# Interface edits in a minibinder against a YCII-related domain-containing protein

The target was a YCII-related domain-containing protein from a Chloroflexota bacterium.

Target sequence: MLFMITQVHTPETCPKDEGGADTLIDKNAQGLTVKGRWGAWPQHIIWYLVEVNSPDAIQKFLDPGMSRCTSTVTPVAESPIKR

Starting binder sequence: SKEAEEALYTARRWNFTSKMAELLRMKNAGEIENHIKNVMKEVEKYFTKEQIEILEKDLEKLMKKFEKFLKENPQIKKAFEEAEKQLKELIKKQ

Co-folded model of the target and the binder:
Amino acid sequence: MLFMITQVHTPETCPKDEGGADTLIDKNAQGLTVKGRWGAWPQHIIWYLVEVNSPDAIQKFLDPGMSRCTSTVTPVAESPIKR
Amino acid sequence: SKEAEEALYTARRWNFTSKMAELLRMKNAGEIENHIKNVMKEVEKYFTKEQIEILEKDLEKLMKKFEKFLKENPQIKKAFEEAEKQLKELIKKQ
């Protein structure tokens, strides 16, 4: 299944000087593949396009950032309208 | 479709946990109360009784993960306990 993850932090919780965006995720989470990453740096927003093959993968991926940011998960397709 | 329902459930289940984790950063009692109220409206709207029972376990895991912080912040601990109570009340309504 394909999901877009929107991860929002604040200027106060920004990881800029604490190891960057990678401190907000588990890069080694099994059952999840990051297909893309985007940032809106002025607004403290990070997007991840992920393919998920394991029911617990999203939780493992987002667990490190849980207290510092709010994450929203949305089901998506590469085509915006499926035929 | 079953695929769409599974995808929405997966997304909404995580979104519940993320919304509950926002409590860790809140300071205002009125803001906390309204936040829990809004989350519970979404829970009642989108989740079945069996799924709410899963959310209750997810909330317990979240509280265990931040157990030290909750001990140091009793107002936030009370907020999580109130959320647990409201989930149980929703289960009884089903």

All structures and effects on binding described here were computed predictions, not measurements.

## Round 1

The binder carrying p.Ala7Arg + p.Lys65Arg was level with the starting design in the prediction, and the baseline stayed. On binder helix 1, Arg7 kept alanine's contacts with target Phe3 and Pro75 and also reached Met1. On helix 3, Arg65 preserved the salt bridge to target Asp63 but gave up lysine's packing against Asp63 and Met66.

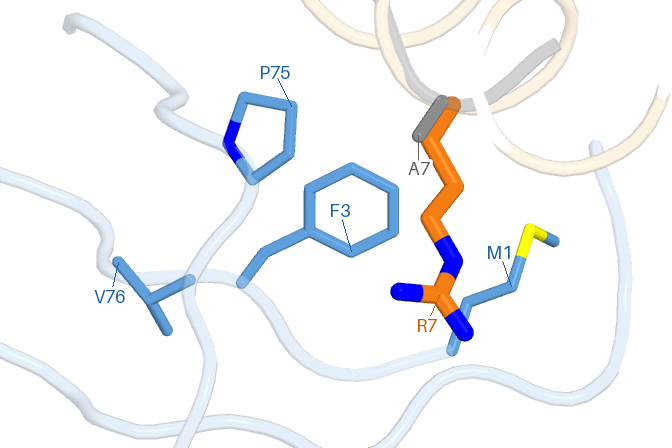
p.Ala7Arg beside target Met1, Phe3 and Pro75, with the old side chain gray, the new one orange and target residues blue. Only one of the repeated predictions is pictured each time, with dashes for its possible hydrogen bonds; a bond that most other predictions lack is treated as absent in the text.

## Round 2

With p.Ala11Ile + p.Trp14Phe, the design fell far behind in the prediction, and no reliable complex was modelled. Binder Ala11 had rested against target Val73 and Pro75, while Trp14 had covered Ile58, Gln59, Leu62, Met66 and Val73. Branched isoleucine may have crowded the first site, or the smaller ring may have fitted the second poorly.

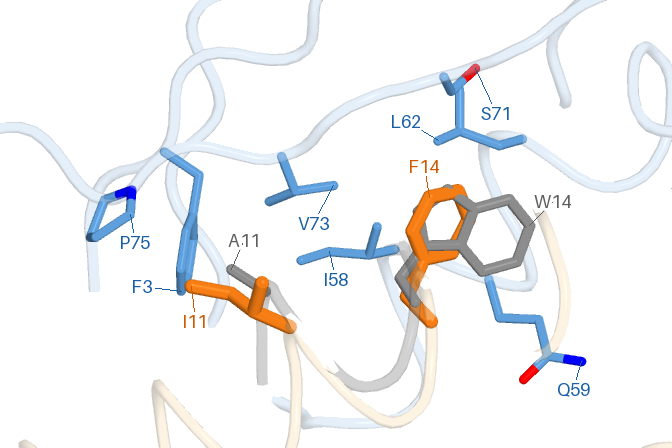
p.Ala11Ile + p.Trp14Phe with target Ile58, Gln59, Leu62, Val73 and Pro75.

## Round 3

The edits p.Glu22Val + p.Leu62Lys left predicted binding about the same and were not kept. Binder Val22 lost the hydrogen bond to target Thr70 and only grazed it. Binder Lys62 still lay against target Met66 and added a salt bridge to Asp63, while binder Arg13 paired with target Asp56. These charge pairs may have offset the lost bond and reduced packing elsewhere.

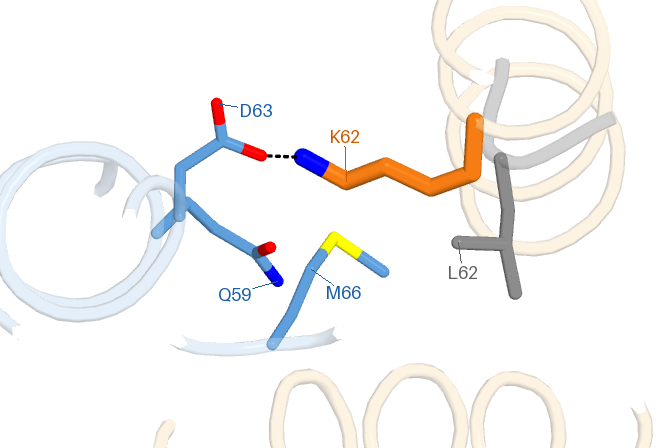
p.Leu62Lys near target Gln59, Asp63 and Met66.

## Round 4

Introducing p.Ala11Ser + p.Ala21Arg gave a much poorer predicted binder, with no dependable docking position. Both binder alanines had faced nonpolar target side chains: Val73 and Pro75 for Ala11, and Met66 for Ala21. Burying a hydroxyl or a long, charged side chain against such surfaces is usually costly, so either edit could have been responsible.

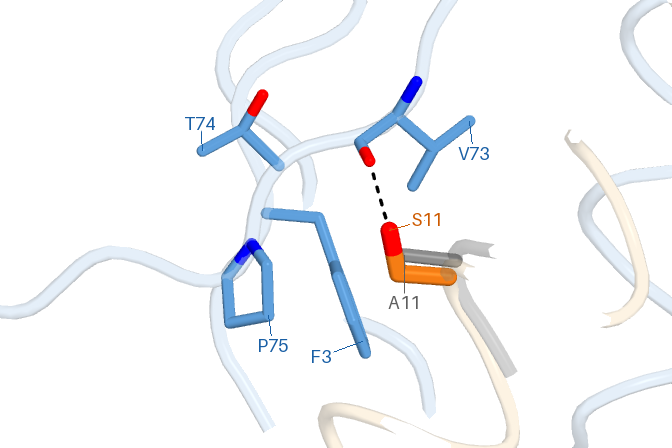
p.Ala11Ser near target Phe3, Val73 and Pro75.

## Round 5

The p.Arg25Lys + p.Lys65Ala variant came out far behind in the prediction and could not be confidently placed. Binder Arg25 had hydrogen-bonded to target Thr70 and the Ser67 backbone while touching Cys69. Lysine retains the charge but lacks arginine's broad, flat array of hydrogen-bond donors. Binder Ala65 also could not form the salt bridge to target Asp63, so two polar anchors were altered at once.

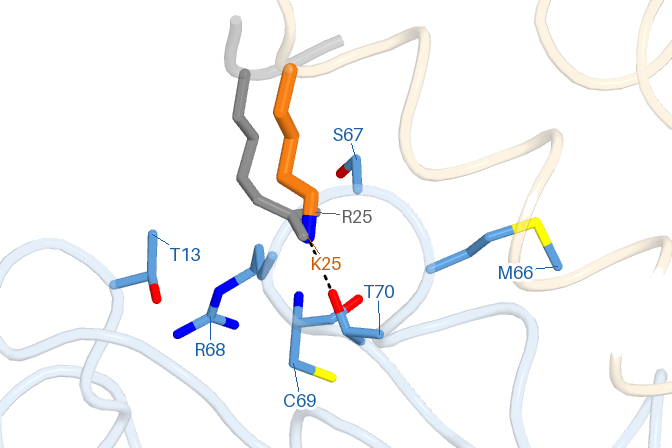
p.Arg25Lys beside target Ser67, Arg68, Cys69 and Thr70.

## Round 6

Combining p.Ala11Leu + p.Lys65Tyr produced a far poorer predicted binder, again without a trustworthy complex. Leucine added bulk where binder Ala11 had met target Val73 and Pro75, and tyrosine removed the charge facing target Asp63. Isoleucine, serine and leucine at position 11 had now all accompanied large losses, suggesting a need for a small, nonpolar residue, although each had come with a second edit.

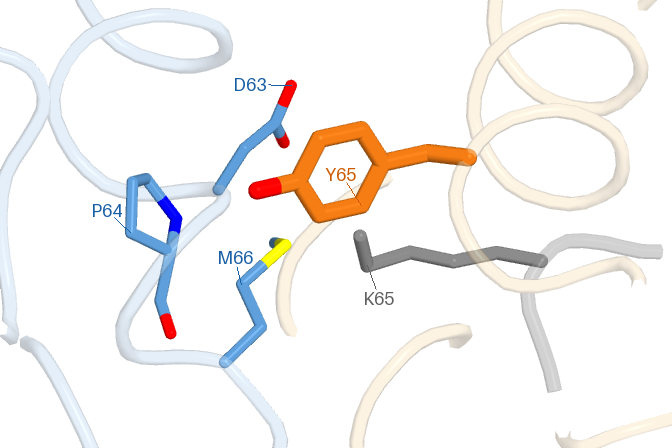
p.Lys65Tyr near target Asp63, Pro64 and Met66.

## Round 7

The prediction barely changed with p.Asn15Tyr + p.Glu22Arg, and the starting design remained the baseline. Neither new side chain held a steady contact, so the binder lost its hydrogen bonds from these positions to the target's Val73 backbone and Thr70. Earlier in helix 1, binder Thr10 reached target Ile58, and binder Arg13 engaged target Asp56 and Gln59, possibly compensating.

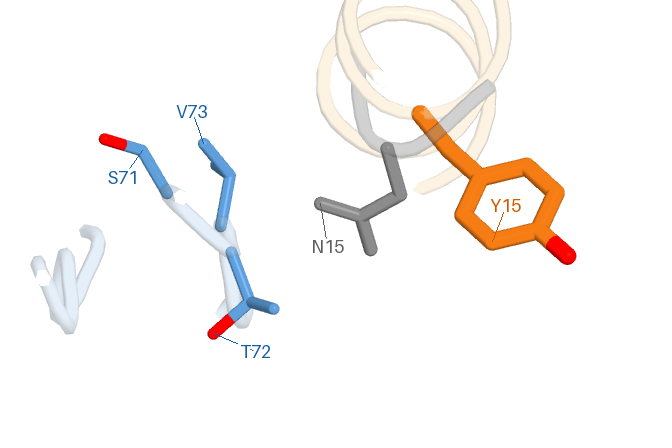
p.Asn15Tyr alongside target Ser71, Thr72 and Val73.

## Round 8

The design with p.Ser18Phe + p.Glu22Asp was a better predicted binder and became the baseline. Binder Ser18 had made a hydrogen bond to the target's Ser71 backbone. Phe18 instead packed against target Ile58, Leu62, Met66, Ser71 and Val73, a largely hydrophobic patch between helix and strand. Binder Trp14 moved its contacts away from target Gln59 and Leu62 toward Phe3 and Pro55.

Binder Asp22 kept glutamate's hydrogen bond to target Thr70. The added aromatic burial was therefore the likelier source of the gain, though it was not tested alone.

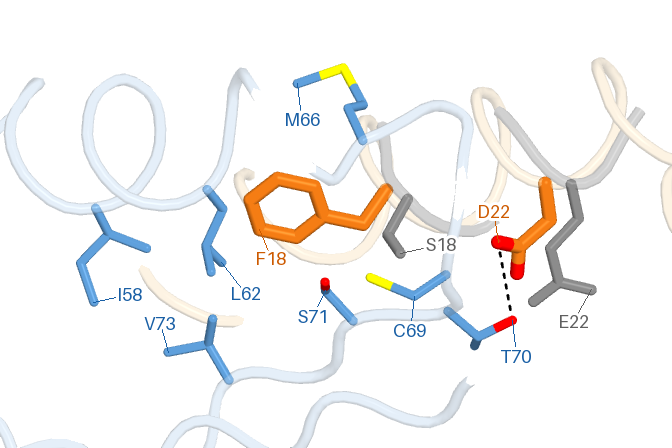
p.Ser18Phe + p.Glu22Asp with target Ile58, Leu62, Met66, Thr70, Ser71 and Val73.

## Round 9

Adding p.Glu3Asn + p.Phe66Leu made no real difference to predicted binding, and neither edit was retained. Binder position 3 had no stable target contact in either form. Binder Leu66 lost phenylalanine's packing against target Met66 and Ser67, suggesting that these helix 3 contacts were dispensable in this design.

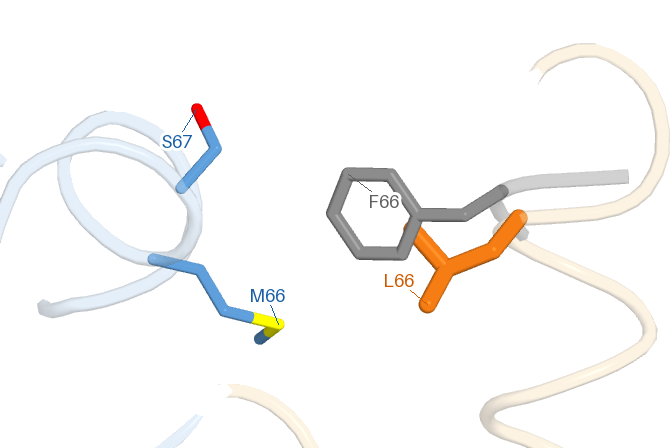
p.Phe66Leu opposite target Met66 and Ser67.

## Round 10

The pair p.Phe18Trp + p.Phe66Leu came out far behind the baseline in the prediction. Binder Trp18 kept target Leu62, Met66 and Ser71 and gained Gln59, but lost Ile58 and Val73. Binder Leu66 touched only target Met66. Because that leucine had been tolerated in round 9, tryptophan was the probable cause, its larger ring perhaps unable to settle as deeply as phenylalanine.

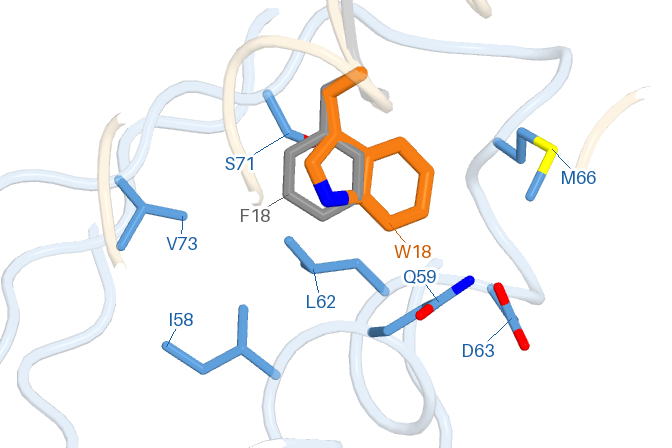
p.Phe18Trp among target Ile58, Gln59, Leu62, Met66, Ser71 and Val73.

## Round 11

A much poorer predicted binder resulted from p.Asn15Ile + p.Arg25Leu, for which no credible complex emerged. Binder Asn15 had hydrogen-bonded to the target's Val73 backbone, and Arg25 to Thr70 and the Cys69 backbone. Aliphatic side chains can make none of these bonds. Since Asn15 had been replaced without net cost in round 7, losing Arg25 seemed the more serious change.

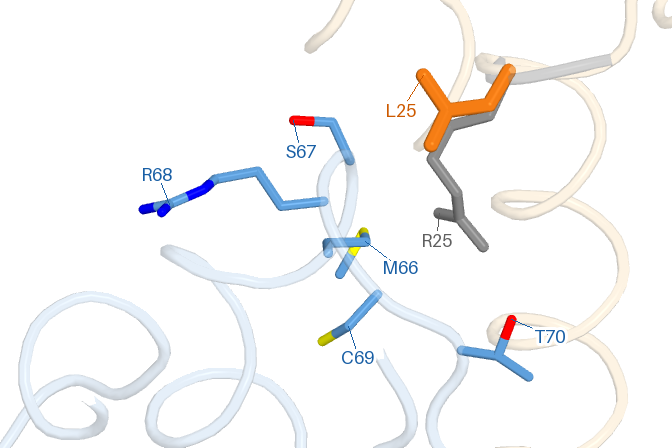
p.Arg25Leu, overlaid on the baseline's pose, with target Met66 through Thr70.

## Round 12

With p.Thr10Val + p.Thr17Ile, the design came out ahead in the prediction and replaced the baseline. Binder Thr10 had lacked a steady contact, whereas Val10 packed against target Phe3 and Pro55. Valine resembles threonine in shape but has a methyl in place of the hydroxyl, which plausibly suited these nonpolar neighbours.

Binder position 17 remained marginal, brushing target Gln59 before and Met66 afterward. Binder Glu6 also gained target Met1, and Trp14 exchanged target Phe3 and Val73 for Asp56 and Gln59. The share due to each edit was unresolved.

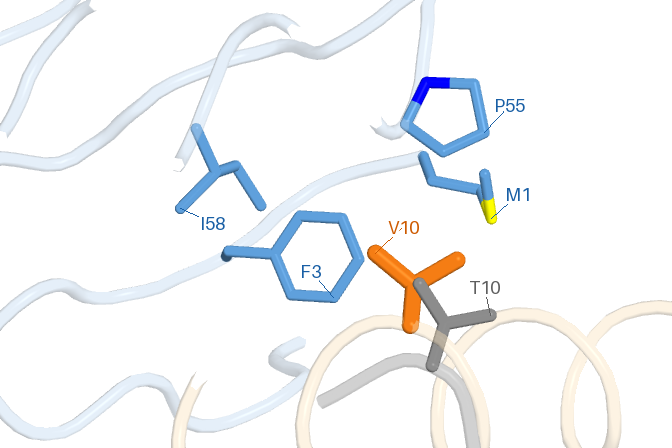
p.Thr10Val near target Met1, Phe3, Pro55 and Ile58.

## Round 13

The edits p.Arg13Trp + p.Trp14Met yielded a better predicted binder, which was carried forward as the baseline. Binder Trp13 traded arginine's salt bridge with target Asp56 for packing on Pro55, whose ring is a good partner for aromatic side chains. Binder Met14 gave up a hydrogen bond to the target's Pro55 backbone and contact with Asp56, but kept packing on Pro55, Ile58 and Gln59 and reached Val73.

Flexible methionine may have fitted more easily beside binder Phe18. Binder Val10, Ile17 and Phe66 also gained contacts with target Met1, Gln59 and Met66, respectively.

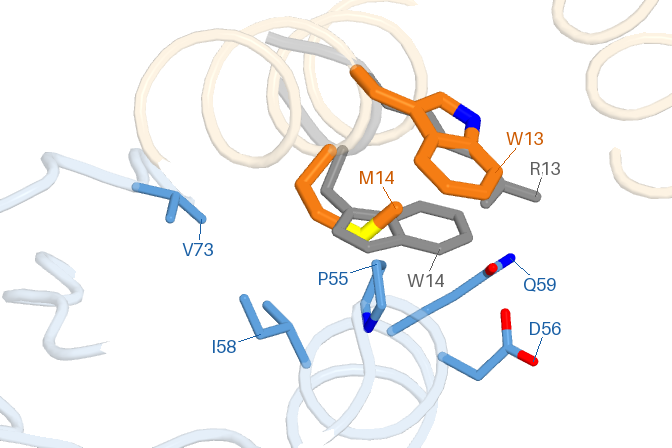
p.Arg13Trp + p.Trp14Met with target Pro55, Asp56, Ile58, Gln59 and Val73.

## Round 14

The p.Trp13Ile + p.Asp22Thr design trailed far behind in the prediction. Binder Ile13 no longer held target Pro55, and Thr22 lost the hydrogen bond to target Thr70. Packing also thinned at binder Val10, Met14 and Phe18. The Thr70 bond had been lost without net harm in rounds 3 and 7, which pointed tentatively to the missing tryptophan, although those rounds had used a different baseline.

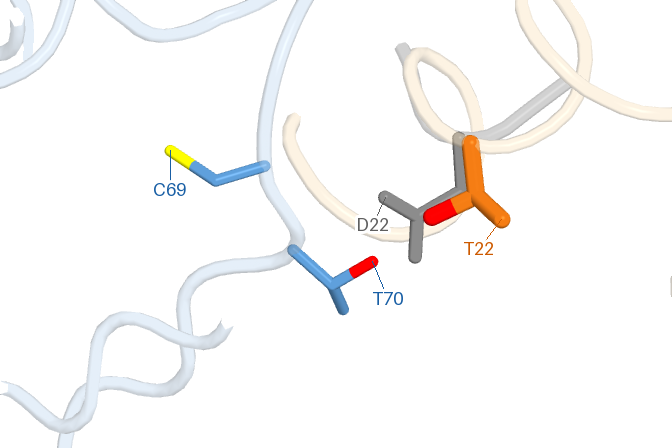
p.Asp22Thr beside target Cys69 and Thr70.

## Round 15

Substituting p.Met14Phe + p.Phe66Tyr made the design a far poorer predicted binder. Binder Phe14 touched the same target residues as methionine, but neighbouring Val10, Trp13 and Ile17 lost target Met1, Pro55 and Gln59, respectively. The rigid ring may have disturbed the seating of helix 1. Binder Tyr66 also lost target Met66 while keeping Ser67, so neither edit could be singled out.

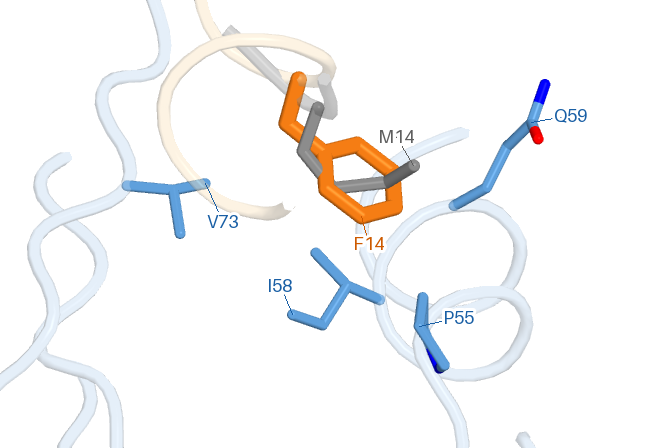
p.Met14Phe against target Pro55, Ile58, Gln59 and Val73.

## Round 16

The variant p.Val10Thr + p.Phe66Arg finished far behind in the prediction. Binder Thr10 still touched target Phe3 and Pro55 but lost Met1, and returned a hydroxyl to a nonpolar site. Binder Arg66 exchanged packing on target Met66 and Ser67 for a salt bridge to Asp63, and binder Asp22 lost its bond to target Thr70. The new charge pair apparently could not make up for these changes.

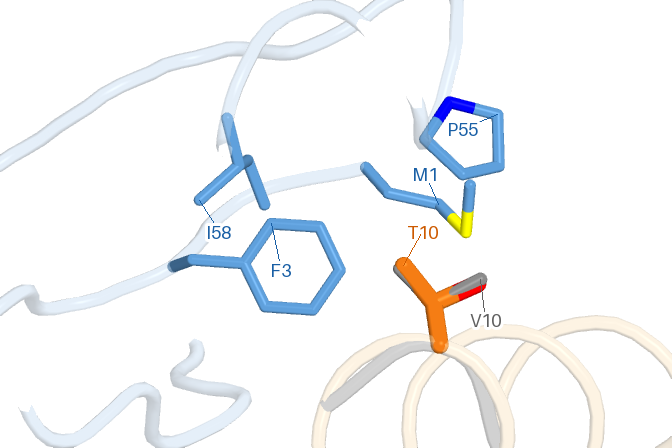
p.Val10Thr next to target Met1, Phe3, Pro55 and Ile58.

## Round 17

The design bearing p.Ala7Asn + p.Leu62Asn was a poorer predicted binder. Binder Asn7 kept target Met1 and Phe3, and binder position 62 remained only loosely in contact, so the edited sites did little to explain the drop. Binder Val10, Ile17 and Phe18 lost target Met1, Gln59 and Ile58, respectively. Asparagine is a weak helix former and may have loosened the binder's geometry.

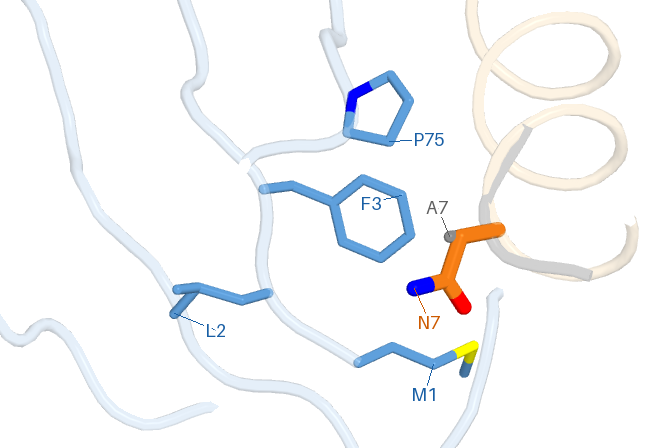
p.Ala7Asn near target Met1, Phe3 and Pro75.

## Round 18

With p.Ile17Gln + p.Leu24Arg, the design came out far behind in the prediction. Binder Gln17 replaced packing on target Gln59 with a hydrogen bond, and Arg24 added bonds to the target's Met66 and Ser67 backbone. Meanwhile, binder Met14 lost target Pro55, and Phe18 lost Ile58 and Val73. The extra polar contacts seemed to have come at the expense of more valuable hydrophobic packing.

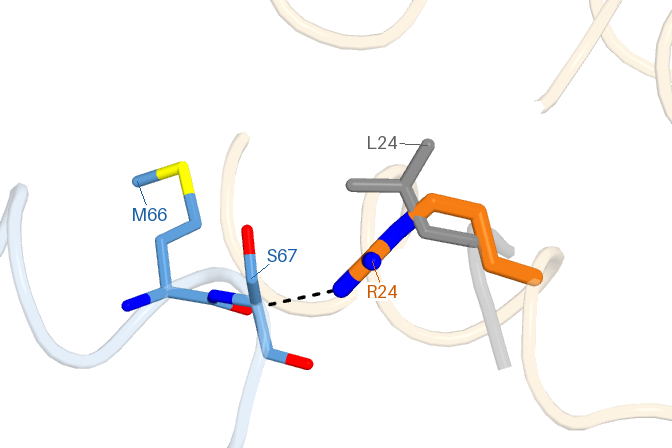
p.Leu24Arg beside target Met66 and Ser67.

## Round 19

The combination p.Asp22Trp + p.Arg25Leu was a much poorer predicted binder and had no reliably modelled position on the target. Binder Asp22 had hydrogen-bonded to target Thr70, and Arg25 to Thr70 and the backbone of Met66, Ser67 and Cys69. Two hydrophobic side chains could not reproduce that network. Every replacement of Arg25 had coincided with this kind of loss, though none was made alone.

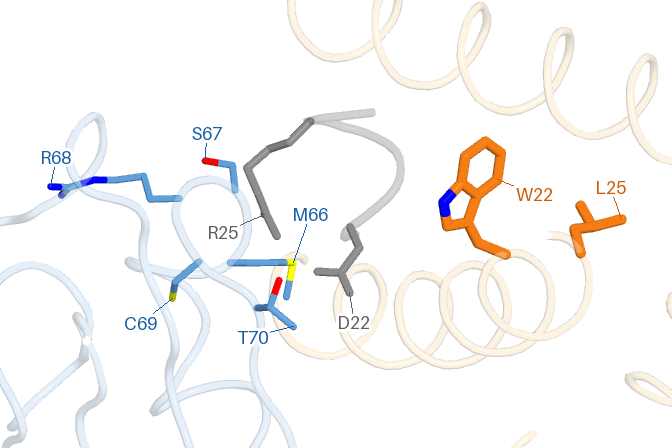
p.Asp22Trp + p.Arg25Leu, overlaid on the baseline's pose, with target Met66 through Thr70.

## Final design and target preferences

The best design was the round 13 baseline, carrying p.Thr10Val + p.Arg13Trp + p.Trp14Met + p.Thr17Ile + p.Ser18Phe + p.Glu22Asp. It was a far better predicted binder than the starting design, with a confidently modelled interface.

Final binder sequence: SKEAEEALYVARWMNFIFKMADLLRMKNAGEIENHIKNVMKEVEKYFTKEQIEILEKDLEKLMKKFEKFLKENPQIKKAFEEAEKQLKELIKKQ

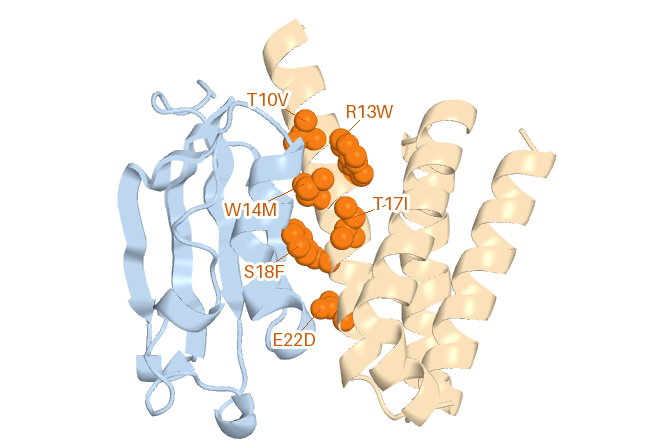
The whole final complex, with the target pale blue, the binder pale orange and side chains that differ from the start as orange spheres.

The predictions favored a closely fitted hydrophobic face on binder helix 1, although paired edits left individual contributions uncertain. At its centre, Phe18 covered target Ile58, Leu62, Met66 and Val73, beside a flexible Met14. Val10 and Trp13 extended the packing over target Pro55, with Val10 also reaching Met1 and Phe3, while Ile17 rested on Gln59. Small, nonpolar alanine appeared to suit binder positions 11 and 21.

The main polar requirement appeared to be binder Arg25, bonded to target Thr70 and the nearby backbone. Binder Asn15 and Asp22 supplied hydrogen bonds that seemed more replaceable. On helix 3, the predictions were consistent with keeping a positive charge at position 65, opposite target Asp63, and phenylalanine or leucine at position 66.

The predictions argued against replacing binder Ala11 or Arg25, placing phenylalanine at position 14, enlarging Phe18 to tryptophan, or gaining hydrogen bonds and salt bridges at the cost of hydrophobic packing.